# Mutating an antibody Fv against a head-tail connector protein

Target, the head-tail connector protein from Eubacteriales: MVMQDELEEIKNYLRIDFDDDDILLNTIILAGKEYIKNAIGYIDMGKPSFRVLLYTICADLYERRSYLIDKAIHTNKIIKSLILQLQLAGEEEC

Starting Fv, with heavy (HC) and light (LC) chains each numbered sequentially: VH: EVQLVESGGGLVQPGGSLRLSCAASGFTFDYYYIHWVRQAPGKGLEWVAGIYPYSGRAYYADSVKGRFTISADTSKNTAYLQMNSLRAEDTAVYYCARGNGDYYPDFDYWGQGTLVTVSS VL: DIQMTQSPSSLSASVGDRVTITCRASQDISKYLAWYQQKPGKAPKLLISWASSLQSGVPSRFSGSGSGTDFTLTISSLQPEDFATYYCQQSYTETFTFGQGTKVEIK

In silico complex, binder last:
């Protein structure tokens, strides 16, 4: 379940001021979070790097009208770089 | 170093009011949900309310809607629970807890709790 | 609201025993389930998030499993410090609900 604040933050990032795509956005947000958790091993949306990563994934998937997250990562170097940085940060905390 | 410290509990008569405070430190207060979870004596845990301090958006359990108000002051890193029209069944230890963020707000840090007793 | 039902309500066990606690949700909640430990007079402590992800600093004898409606917390070899009350909690909806608790007592 996507919290209303998360939906509003994503809509603000994407500059969306209408509600027509809320169901699609909710699905994209959840898919993005699941991918991040599986790829990195943890998620912490209180940290800016996790927020930017999710917003960037959502922006790419929304533009494509797609949930093919693996394709977004292969074509978006910022997403790929952030995932690697967060994986390394998680290893250091242990 | 994440810390949550509750205060403001005490004895109050039915129908009375009380305001609880949760002082937070060790994290970026604006972007973590802050929740109140209560536990009546000898009973289980009950979620009461939550707030996202950056937006001020608040969420309430049905049992307290219209009587309780959660708020946050980001300049003081403090959340509040204003409790009005108190009833005997509101008697509990009230915990402040931080959501670890995200699509599942696991409550990863908790305060020590503050006791609220509603009795004539 | 999603109702969370724990079983058993209490149990007695000896040090070294394998302990299993179950939690059932009234609807499919995917893996949006957490487990907490609470000792008398203390705040709860998060043990497991997302059904099976162990929190940092939690001993590996704790494990969680399940998805959908049926979830399990297992303590592989009970230790003296594990005598406590355990709660499950769903985070699938914004009205987070807890199970009623399972008290694990020394035999």
């Amino acid at each position: 379940m996507v919290m209303q604040d998360e939906l509003e933050e994503i809509k603000n990032y994407l500059r969306i001021d209408f509600d027509d795509d809320d169901i699609l956005l909710n699905t994209i947000i959840l898919a993005g979070k699941e991918y991040i958790k599986n790829a990195i091993g943890y998620i912490d949306m209180g940290k800016p790097s996790f927020r930017v990563l999710l917003y960037t994934i959502c922006a790419d998937l929304y533009e494509r009208r797609s949930y093919l997250i693996d394709k977004a990562i292969h074509t978006n170097k910022i997403i790929k770089s952030l995932i690697l940085q967060l994986q390394l940060a998680g290893e250091e905390e242990c | 170093e994440v810390q949550l410290v509750e205060s403001g509990g005490g004895l109050v008569q039915p129908g009375g009011s009380l305001r609880l405070s949760c002082a937070a430190s060790g994290f970026t207060f604006d972007y973590y949900y802050i929740h109140w979870v209560r536990q009546a004596p000898g009973k289980g845990l009950e979620w009461v309310a939550g707030i996202y301090p950056y937006s001020g958006r608040a969420y309430y359990a049905d049992s307290v809607k219209g009587r309780f108000t959660i708020s946050a002051d980001t300049s003081k890193n403090t959340a509040y629970l204003q409790m009005n029209s108190l009833r005997a069944e509101d008697t509990a230890v009230y915990y402040c807890a931080r959501g670890n963020g995200d699509y599942y707000p696991d409550f990863d840090y908790w305060g020590q709790g503050t006791l609220v007793t509603v009795s004539s | 609201d999603i109702q969370m039902t724990q079983s058993p309500s209490s149990l007695s066990a000896s040090v070294g025993d394998r302990v299993t606690i179950t939690c059932r949700a009234s609807q499919d909640i995917s893996k949006y389930l957490a487990w907490y430990q609470q000792k008398p007079g203390k705040a709860p402590k998060l043990l497991i998030s997302w059904a099976s992800s162990l929190q940092s600093g939690v001993p590996s004898r704790f494990s969680g499993s399940g998805s959908g409606t049926d979830f399990t917390l297992t303590i592989s070899s009970l230790q003296p410090e594990d005598f406590a009350t355990y709660y499950c909690q769903q985070s699938y909806t914004e009205t987070f609900t807890f199970g009623q608790g399972t008290k694990v007592e020394i035999k």

All structures and binding changes here were predicted computationally, and none was confirmed by measurement.

## 1. HC G99L, G101H, Y103I and D106S

In CDR-H3, Tyr103 grazed target Lys33, Glu34 and Lys37, while the other three residues made no steady contact. The model suggested that these mutations raised affinity, and the mutant became the reference.

HC Leu99 packed on target Met3, the HC His101 backbone hydrogen-bonded to target Lys33, and HC Ile103 lay against target Lys33, Lys37 and Ile43. HC Ser106 touched nothing. Added nonpolar packing probably helped, though no mutation was isolated.

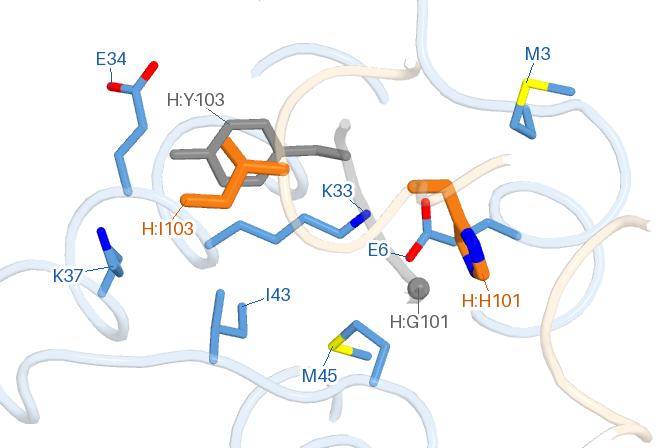
HC Y103I and G101H near target Lys33, Lys37 and Ile43, with old side chains gray, new ones orange and target residues blue. Each close-up shows one of several predicted models, with close polar atoms joined by dashes; the description keeps to bonds found in a majority of the models.

## 2. HC Y54R

Tyr54 of CDR-H2 only brushed target Glu9. After Y54R the modelled interface was plausibly more stable, and the mutation joined the reference. The arginine formed a salt bridge with Glu9, which apparently outweighed the like charge of nearby target Arg51.

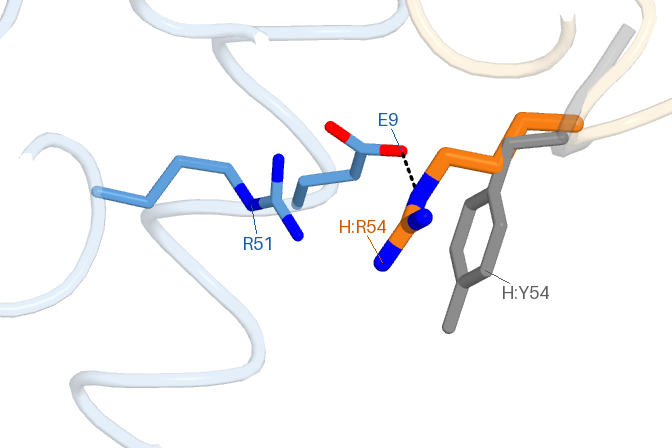
HC Y54R with target Glu9 and Arg51.

## 3. HC Y31F, R57V, Y59G and D102M

HC Tyr31 hydrogen-bonded to target Glu6, HC Arg57 paired with target Asp5 and Glu8, HC Tyr59 bonded to Asp5, and HC Asp102 met target Lys33, Asp44 and Met45. Replacing them was predicted to strongly disfavor binding. No reliable pose emerged, perhaps because so many polar groups vanished together.

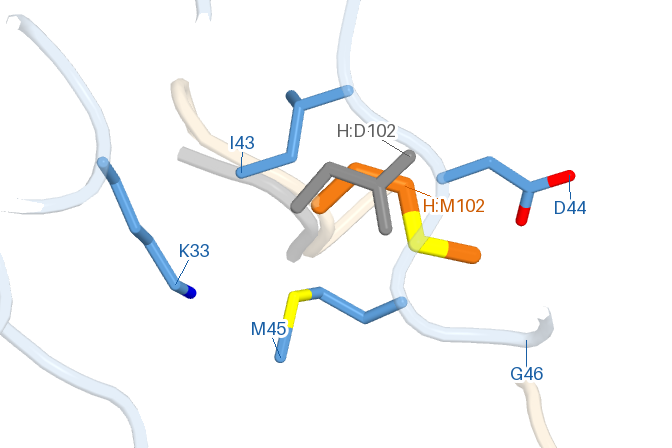
HC D102M with target Lys33, Asp44 and Met45.

## 4. HC R54F, D102I and Y104L, with LC E94T

Besides HC Arg54 and Asp102, this mutant replaced HC Tyr104, bonded to target Glu34, and LC Glu94, which packed on target Met3 and Gln4 and bonded to the latter's backbone. Predicted call: greatly reduced binding. The model could not place the Fv with confidence, and losing several polar links was a plausible cause.

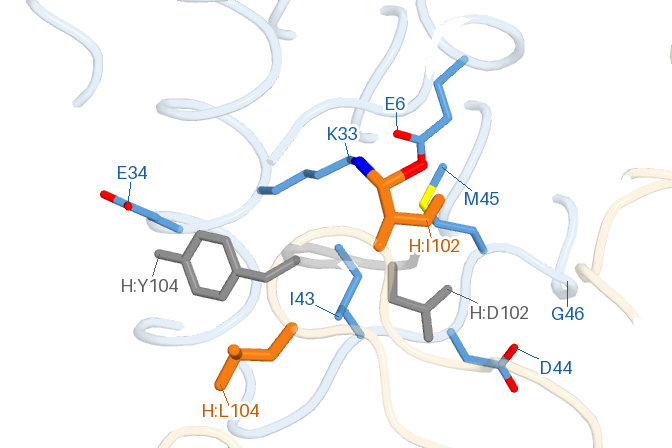
HC D102I and Y104L with target Lys33, Glu34 and Met45.

## 5. HC Y52H and R54Q, with LC E94Y

HC Tyr52 and Arg54 both held target Glu9, and LC Glu94 lay on target Met3 and Gln4. The model left affinity about where it was, so the reference stayed.

HC His52 bonded to target Asp5 and HC Gln54 lost contact. LC Tyr94 packed on target Met1 and Met3 and bonded to the Val2 and Gln4 backbones. These gains may have offset the lost salt bridge.

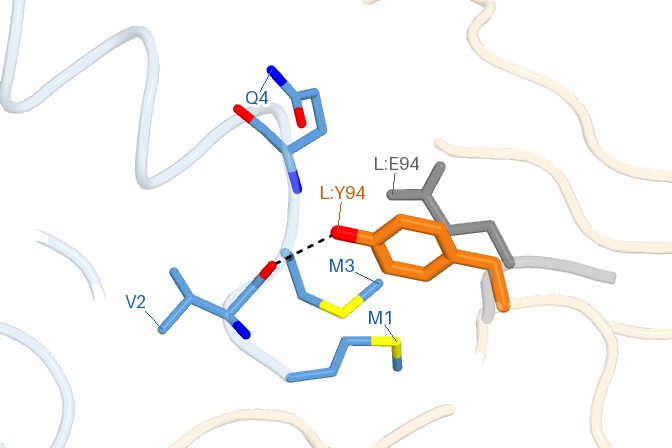
LC E94Y with target Met1, Val2, Met3 and Gln4.

## 6. LC E94S

This mutation shortened the CDR-L3 glutamate resting on target Met3 and Gln4. The modelled interface was about as stable as before, and serine was not adopted. It made no steady contact, while LC Trp50 picked up target Leu30, so the glutamate seemed dispensable.

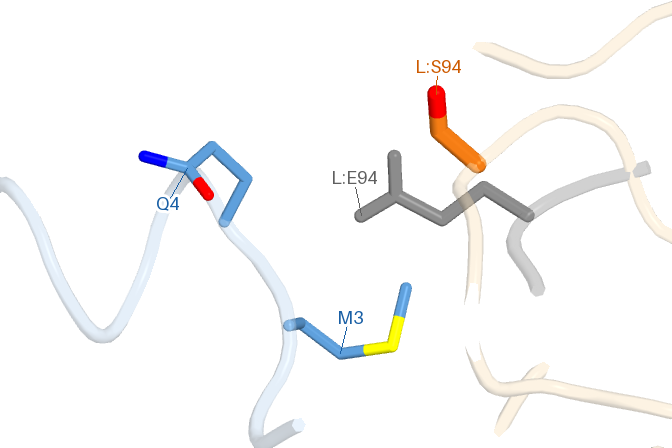
LC E94S with target Met3 and Gln4.

## 7. HC R54Y, H101E and I103Y

HC Arg54 paired with target Glu9, HC His101 touched target Met3, Glu6 and Lys33, and HC Ile103 packed on target Lys33, Lys37 and Ile43. The mutations heavily disfavored predicted binding, leaving no trustworthy pose. Removing a positive charge and adding a negative one probably suited this acidic patch poorly.

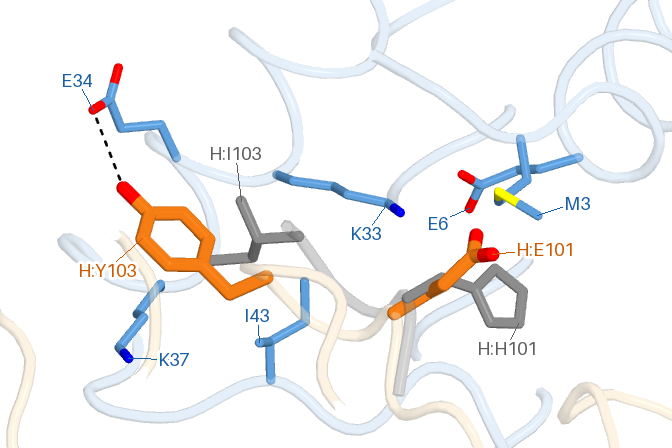
HC I103Y and H101E with target Glu6, Lys33 and Lys37.

## 8. HC R54V

Here only the arginine paired with target Glu9 changed. Predicted call: reduced binding. Valine scarcely reached Glu9, and HC Tyr31 lost target Glu6, Met45 and Gly46. Like the earlier tyrosine, valine offered no charge, supporting a role for the salt bridge.

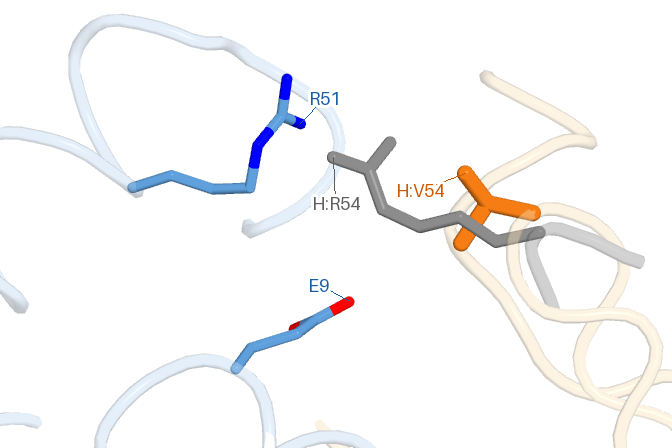
HC R54V with target Glu9 and Arg51.

## 9. HC D30S with LC Y32T

HC Asp30 had no steady partner, while LC Tyr32 packed on target Met1 and bonded to its backbone. The model suggested higher affinity, and both mutations entered the reference.

Neither new residue held the target, but HC His101 gained target Ile43 and the Met45 backbone, and HC Tyr33 gained the target Asp5 backbone. Subtle repositioning or less negative charge may have helped.

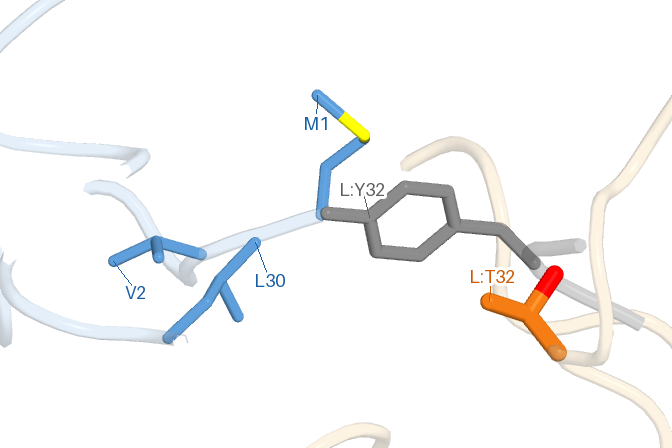
LC Y32T with target Met1, Val2 and Leu30.

## 10. HC T28N, Y32N, H101R and I103Y

In CDR-H1, Thr28 touched target Gly46 and Tyr32 bonded to target Asp44. In CDR-H3, His101 and Ile103 spanned target Lys33, Lys37, Ile43 and Met45. The mutant's predicted interface was far less stable.

HC Arg101 formed salt bridges with target Glu6 and Glu9, HC Asn28 bonded to the Gly46 backbone, and HC Tyr103 kept the packing. Losing the bonds to target Asp44 and the Met45 backbone may have cost more.

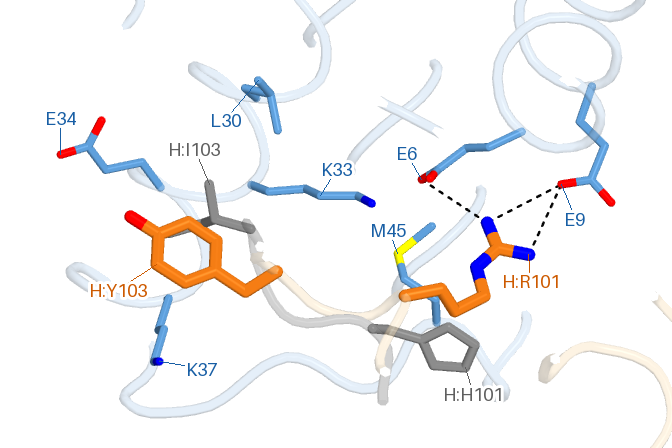
HC H101R and I103Y with target Glu6, Glu9, Lys33 and Lys37.

## 11. HC T28N

Thr28, packed on target Gly46, was now changed alone. The mutation disfavored binding in the model. Asparagine added a bond to the Gly46 backbone, but HC Tyr31, Tyr33 and His101 lost contacts with target Met45, Asp5 and Ile43, respectively. The local gain apparently came at a cost elsewhere.

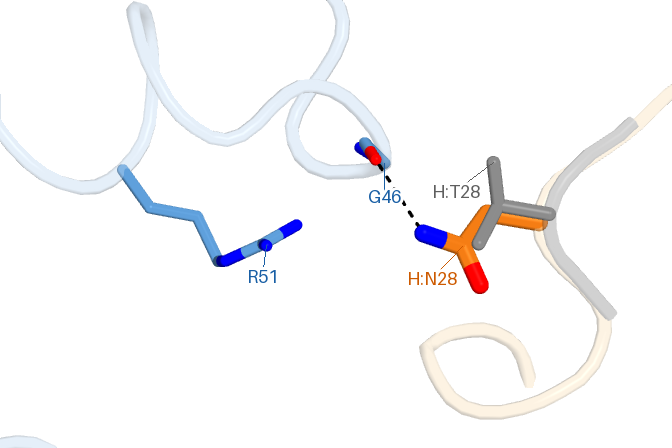
HC T28N with target Gly46 and Arg51.

## 12. HC T28N, Y32N, N100T and H101T

HC Thr28, Tyr32 and His101 held the target's Ile43–Gly46 loop, while HC Asn100 had no steady contact. Predicted call: much weaker binding.

HC Asn28 again bonded to target Gly46, but HC Asn32 lost Asp44, and HC Thr101 kept only its backbone bond to target Lys33. The smaller side chains probably loosened the hold on the loop.

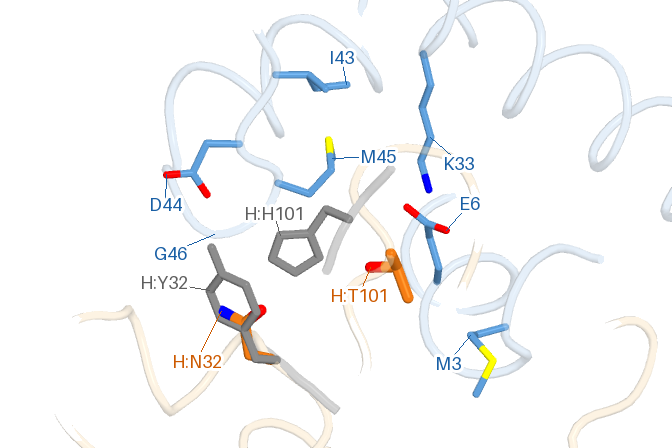
HC H101T and Y32N with target Lys33, Ile43, Asp44 and Met45.

## 13. HC Y59M

Tyr59 of CDR-H2 hydrogen-bonded to target Asp5. The model suggested unchanged affinity, and the reference stood. Methionine made no steady contact, but HC Tyr33, Ser55 and Arg57 also served Asp5, probably making this bond expendable.

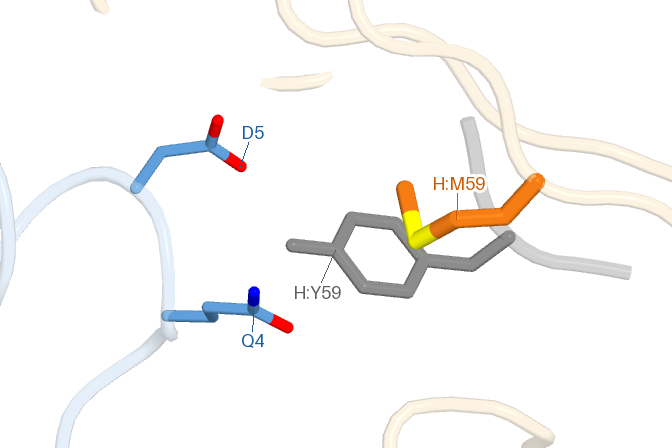
HC Y59M with target Gln4 and Asp5.

## 14. HC T28N, Y59M and N100S

HC Thr28 touched target Gly46, HC Tyr59 bonded to target Asp5, and HC Asn100 had no partner. The modelled interface was plausibly more stable, and all three mutations were carried forward.

HC Asn28 bonded to the Gly46 backbone and HC Pro105 gained target Met3, while HC Met59 and Ser100 held nothing. Since T28N alone was unfavorable and Y59M neutral, N100S or the combination may have adjusted the loops, though it was never tested alone.

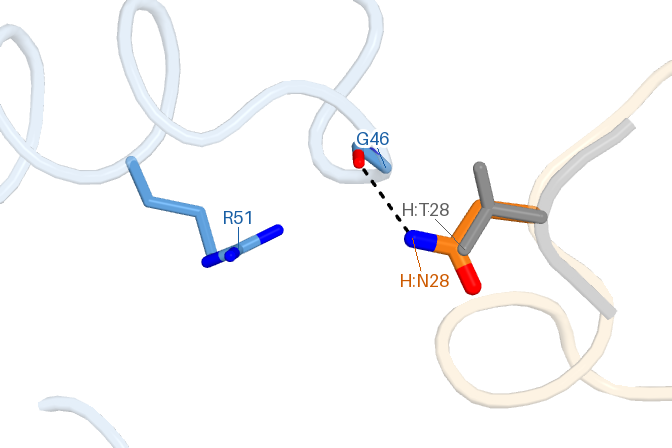
HC T28N with target Gly46 and Arg51.

## 15. HC Y33A, Y52P, L99N and Y104R

HC Tyr33 and Tyr52 together engaged target Met3, Asp5 and Glu9, HC Leu99 packed on Met3, and HC Tyr104 lay on target Leu30. Replacing them sharply disfavored predicted binding, and the model found no dependable pose. Stripping two rings and a leucine from the target's N-terminal region was a likely cause.

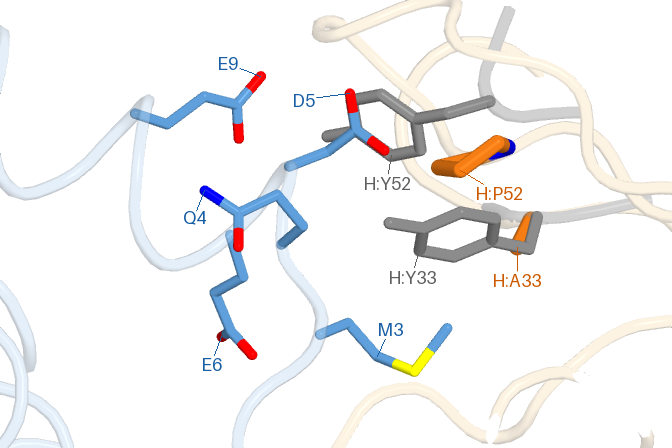
HC Y33A and Y52P, overlaid on the earlier design's pose, with target Met3, Asp5 and Glu9.

## 16. HC H101W with LC W50R

HC His101 touched target Lys33, Ile43 and Met45, and LC Trp50 packed on target Glu34. Predicted call: greatly reduced binding.

HC Trp101 packed on target Glu6 and Met45 but lost both of histidine's hydrogen bonds. LC Arg50 sat beside target Lys37. Excess bulk, charge repulsion or both could have been responsible.

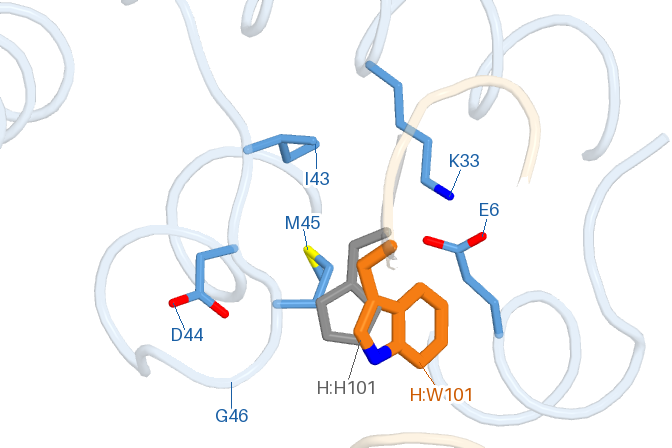
HC H101W with target Glu6, Lys33, Ile43 and Met45.

## 17. HC L99F and Y104R, with LC F96Y

HC Leu99 and LC Phe96 both packed on target Met3, and HC Tyr104 on target Leu30. The model suggested far lower affinity.

HC Phe99 kept Met3, but LC Tyr96 barely reached it. HC Arg104 left Leu30 and approached target Lys37, so poorer packing and like-charge repulsion probably contributed.

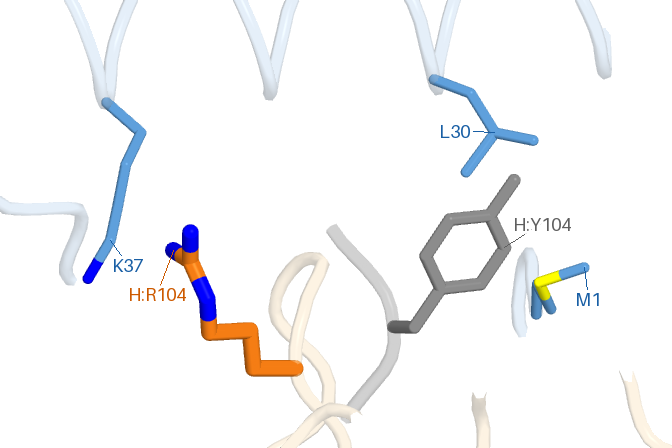
HC Y104R with target Leu30 and Lys37.

## 18. HC L99V and P105Y, with LC E94D

All three original residues packed on target Met3, and LC Glu94 also bonded to the target Gln4 backbone. The predicted interface became much less stable.

HC Val99 lost Met3 and LC Asp94 only grazed it. HC Tyr105 made new contacts with target Val2, Met3 and Glu6, yet these apparently could not compensate for the disturbed packing.

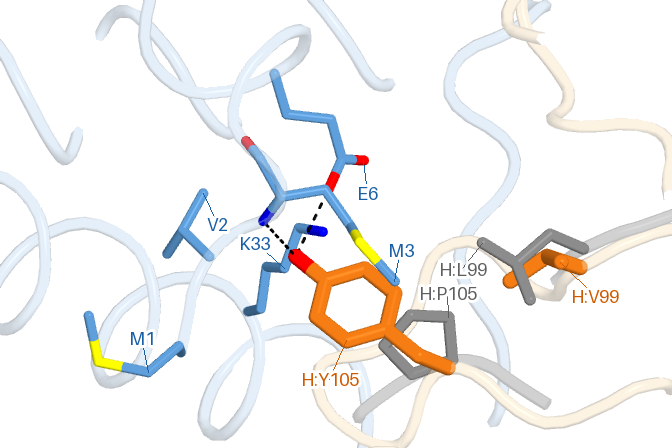
HC P105Y and L99V with target Val2, Met3 and Glu6.

## What the predictions favor

Mutant 14 was the best design, with a confidently modelled interface and far better predicted binding than the start. It carried HC T28N, D30S, Y54R, Y59M, G99L, N100S, G101H, Y103I and D106S, plus LC Y32T.

Its sequence: VH: EVQLVESGGGLVQPGGSLRLSCAASGFNFSYYYIHWVRQAPGKGLEWVAGIYPRSGRAMYADSVKGRFTISADTSKNTAYLQMNSLRAEDTAVYYCARLSHDIYPSFDYWGQGTLVTVSS VL: DIQMTQSPSSLSASVGDRVTITCRASQDISKTLAWYQQKPGKAPKLLISWASSLQSGVPSRFSGSGSGTDFTLTISSLQPEDFATYYCQQSYTETFTFGQGTKVEIK

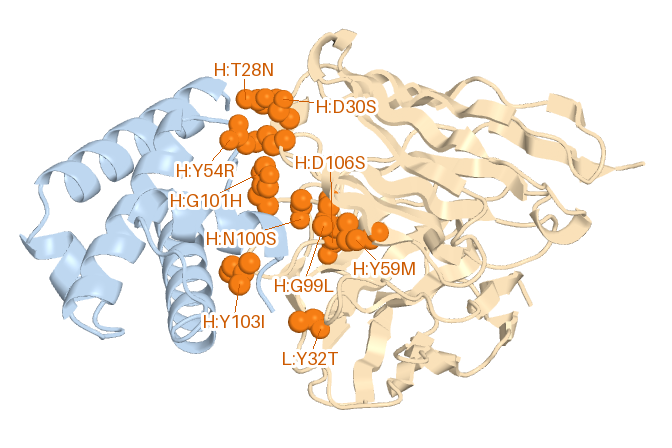
The final complex, with the target pale blue, the binder pale orange and side chains changed from the start as orange spheres.

The predictions favor surrounding target Met3 with hydrophobic side chains, here HC Tyr33, Leu99 and Pro105 and LC Phe96. Acidic target Asp5 and Glu9 suit hydrogen-bond donors and positive charge, from HC Tyr33, Tyr52, Arg54, Ser55 and Arg57. Arg54 has the clearest support from single mutations.

The target's Ile43–Gly46 loop favors residues that both pack and hydrogen-bond, such as HC Tyr31, Tyr32 and His101. The target helix from Leu30 to Lys37 suits nonpolar packing from HC Ile103, HC Tyr104 and LC Trp50, with HC Asp102 balancing Lys37. HC position 59 and LC position 94 appear more tolerant.

The predictions argue against arginine beside target Lys37, thinner packing around target Met3, replacing HC His101 and removing several polar contacts at once. Most of these warnings come from combined mutations, so blame on any single residue remains an inference.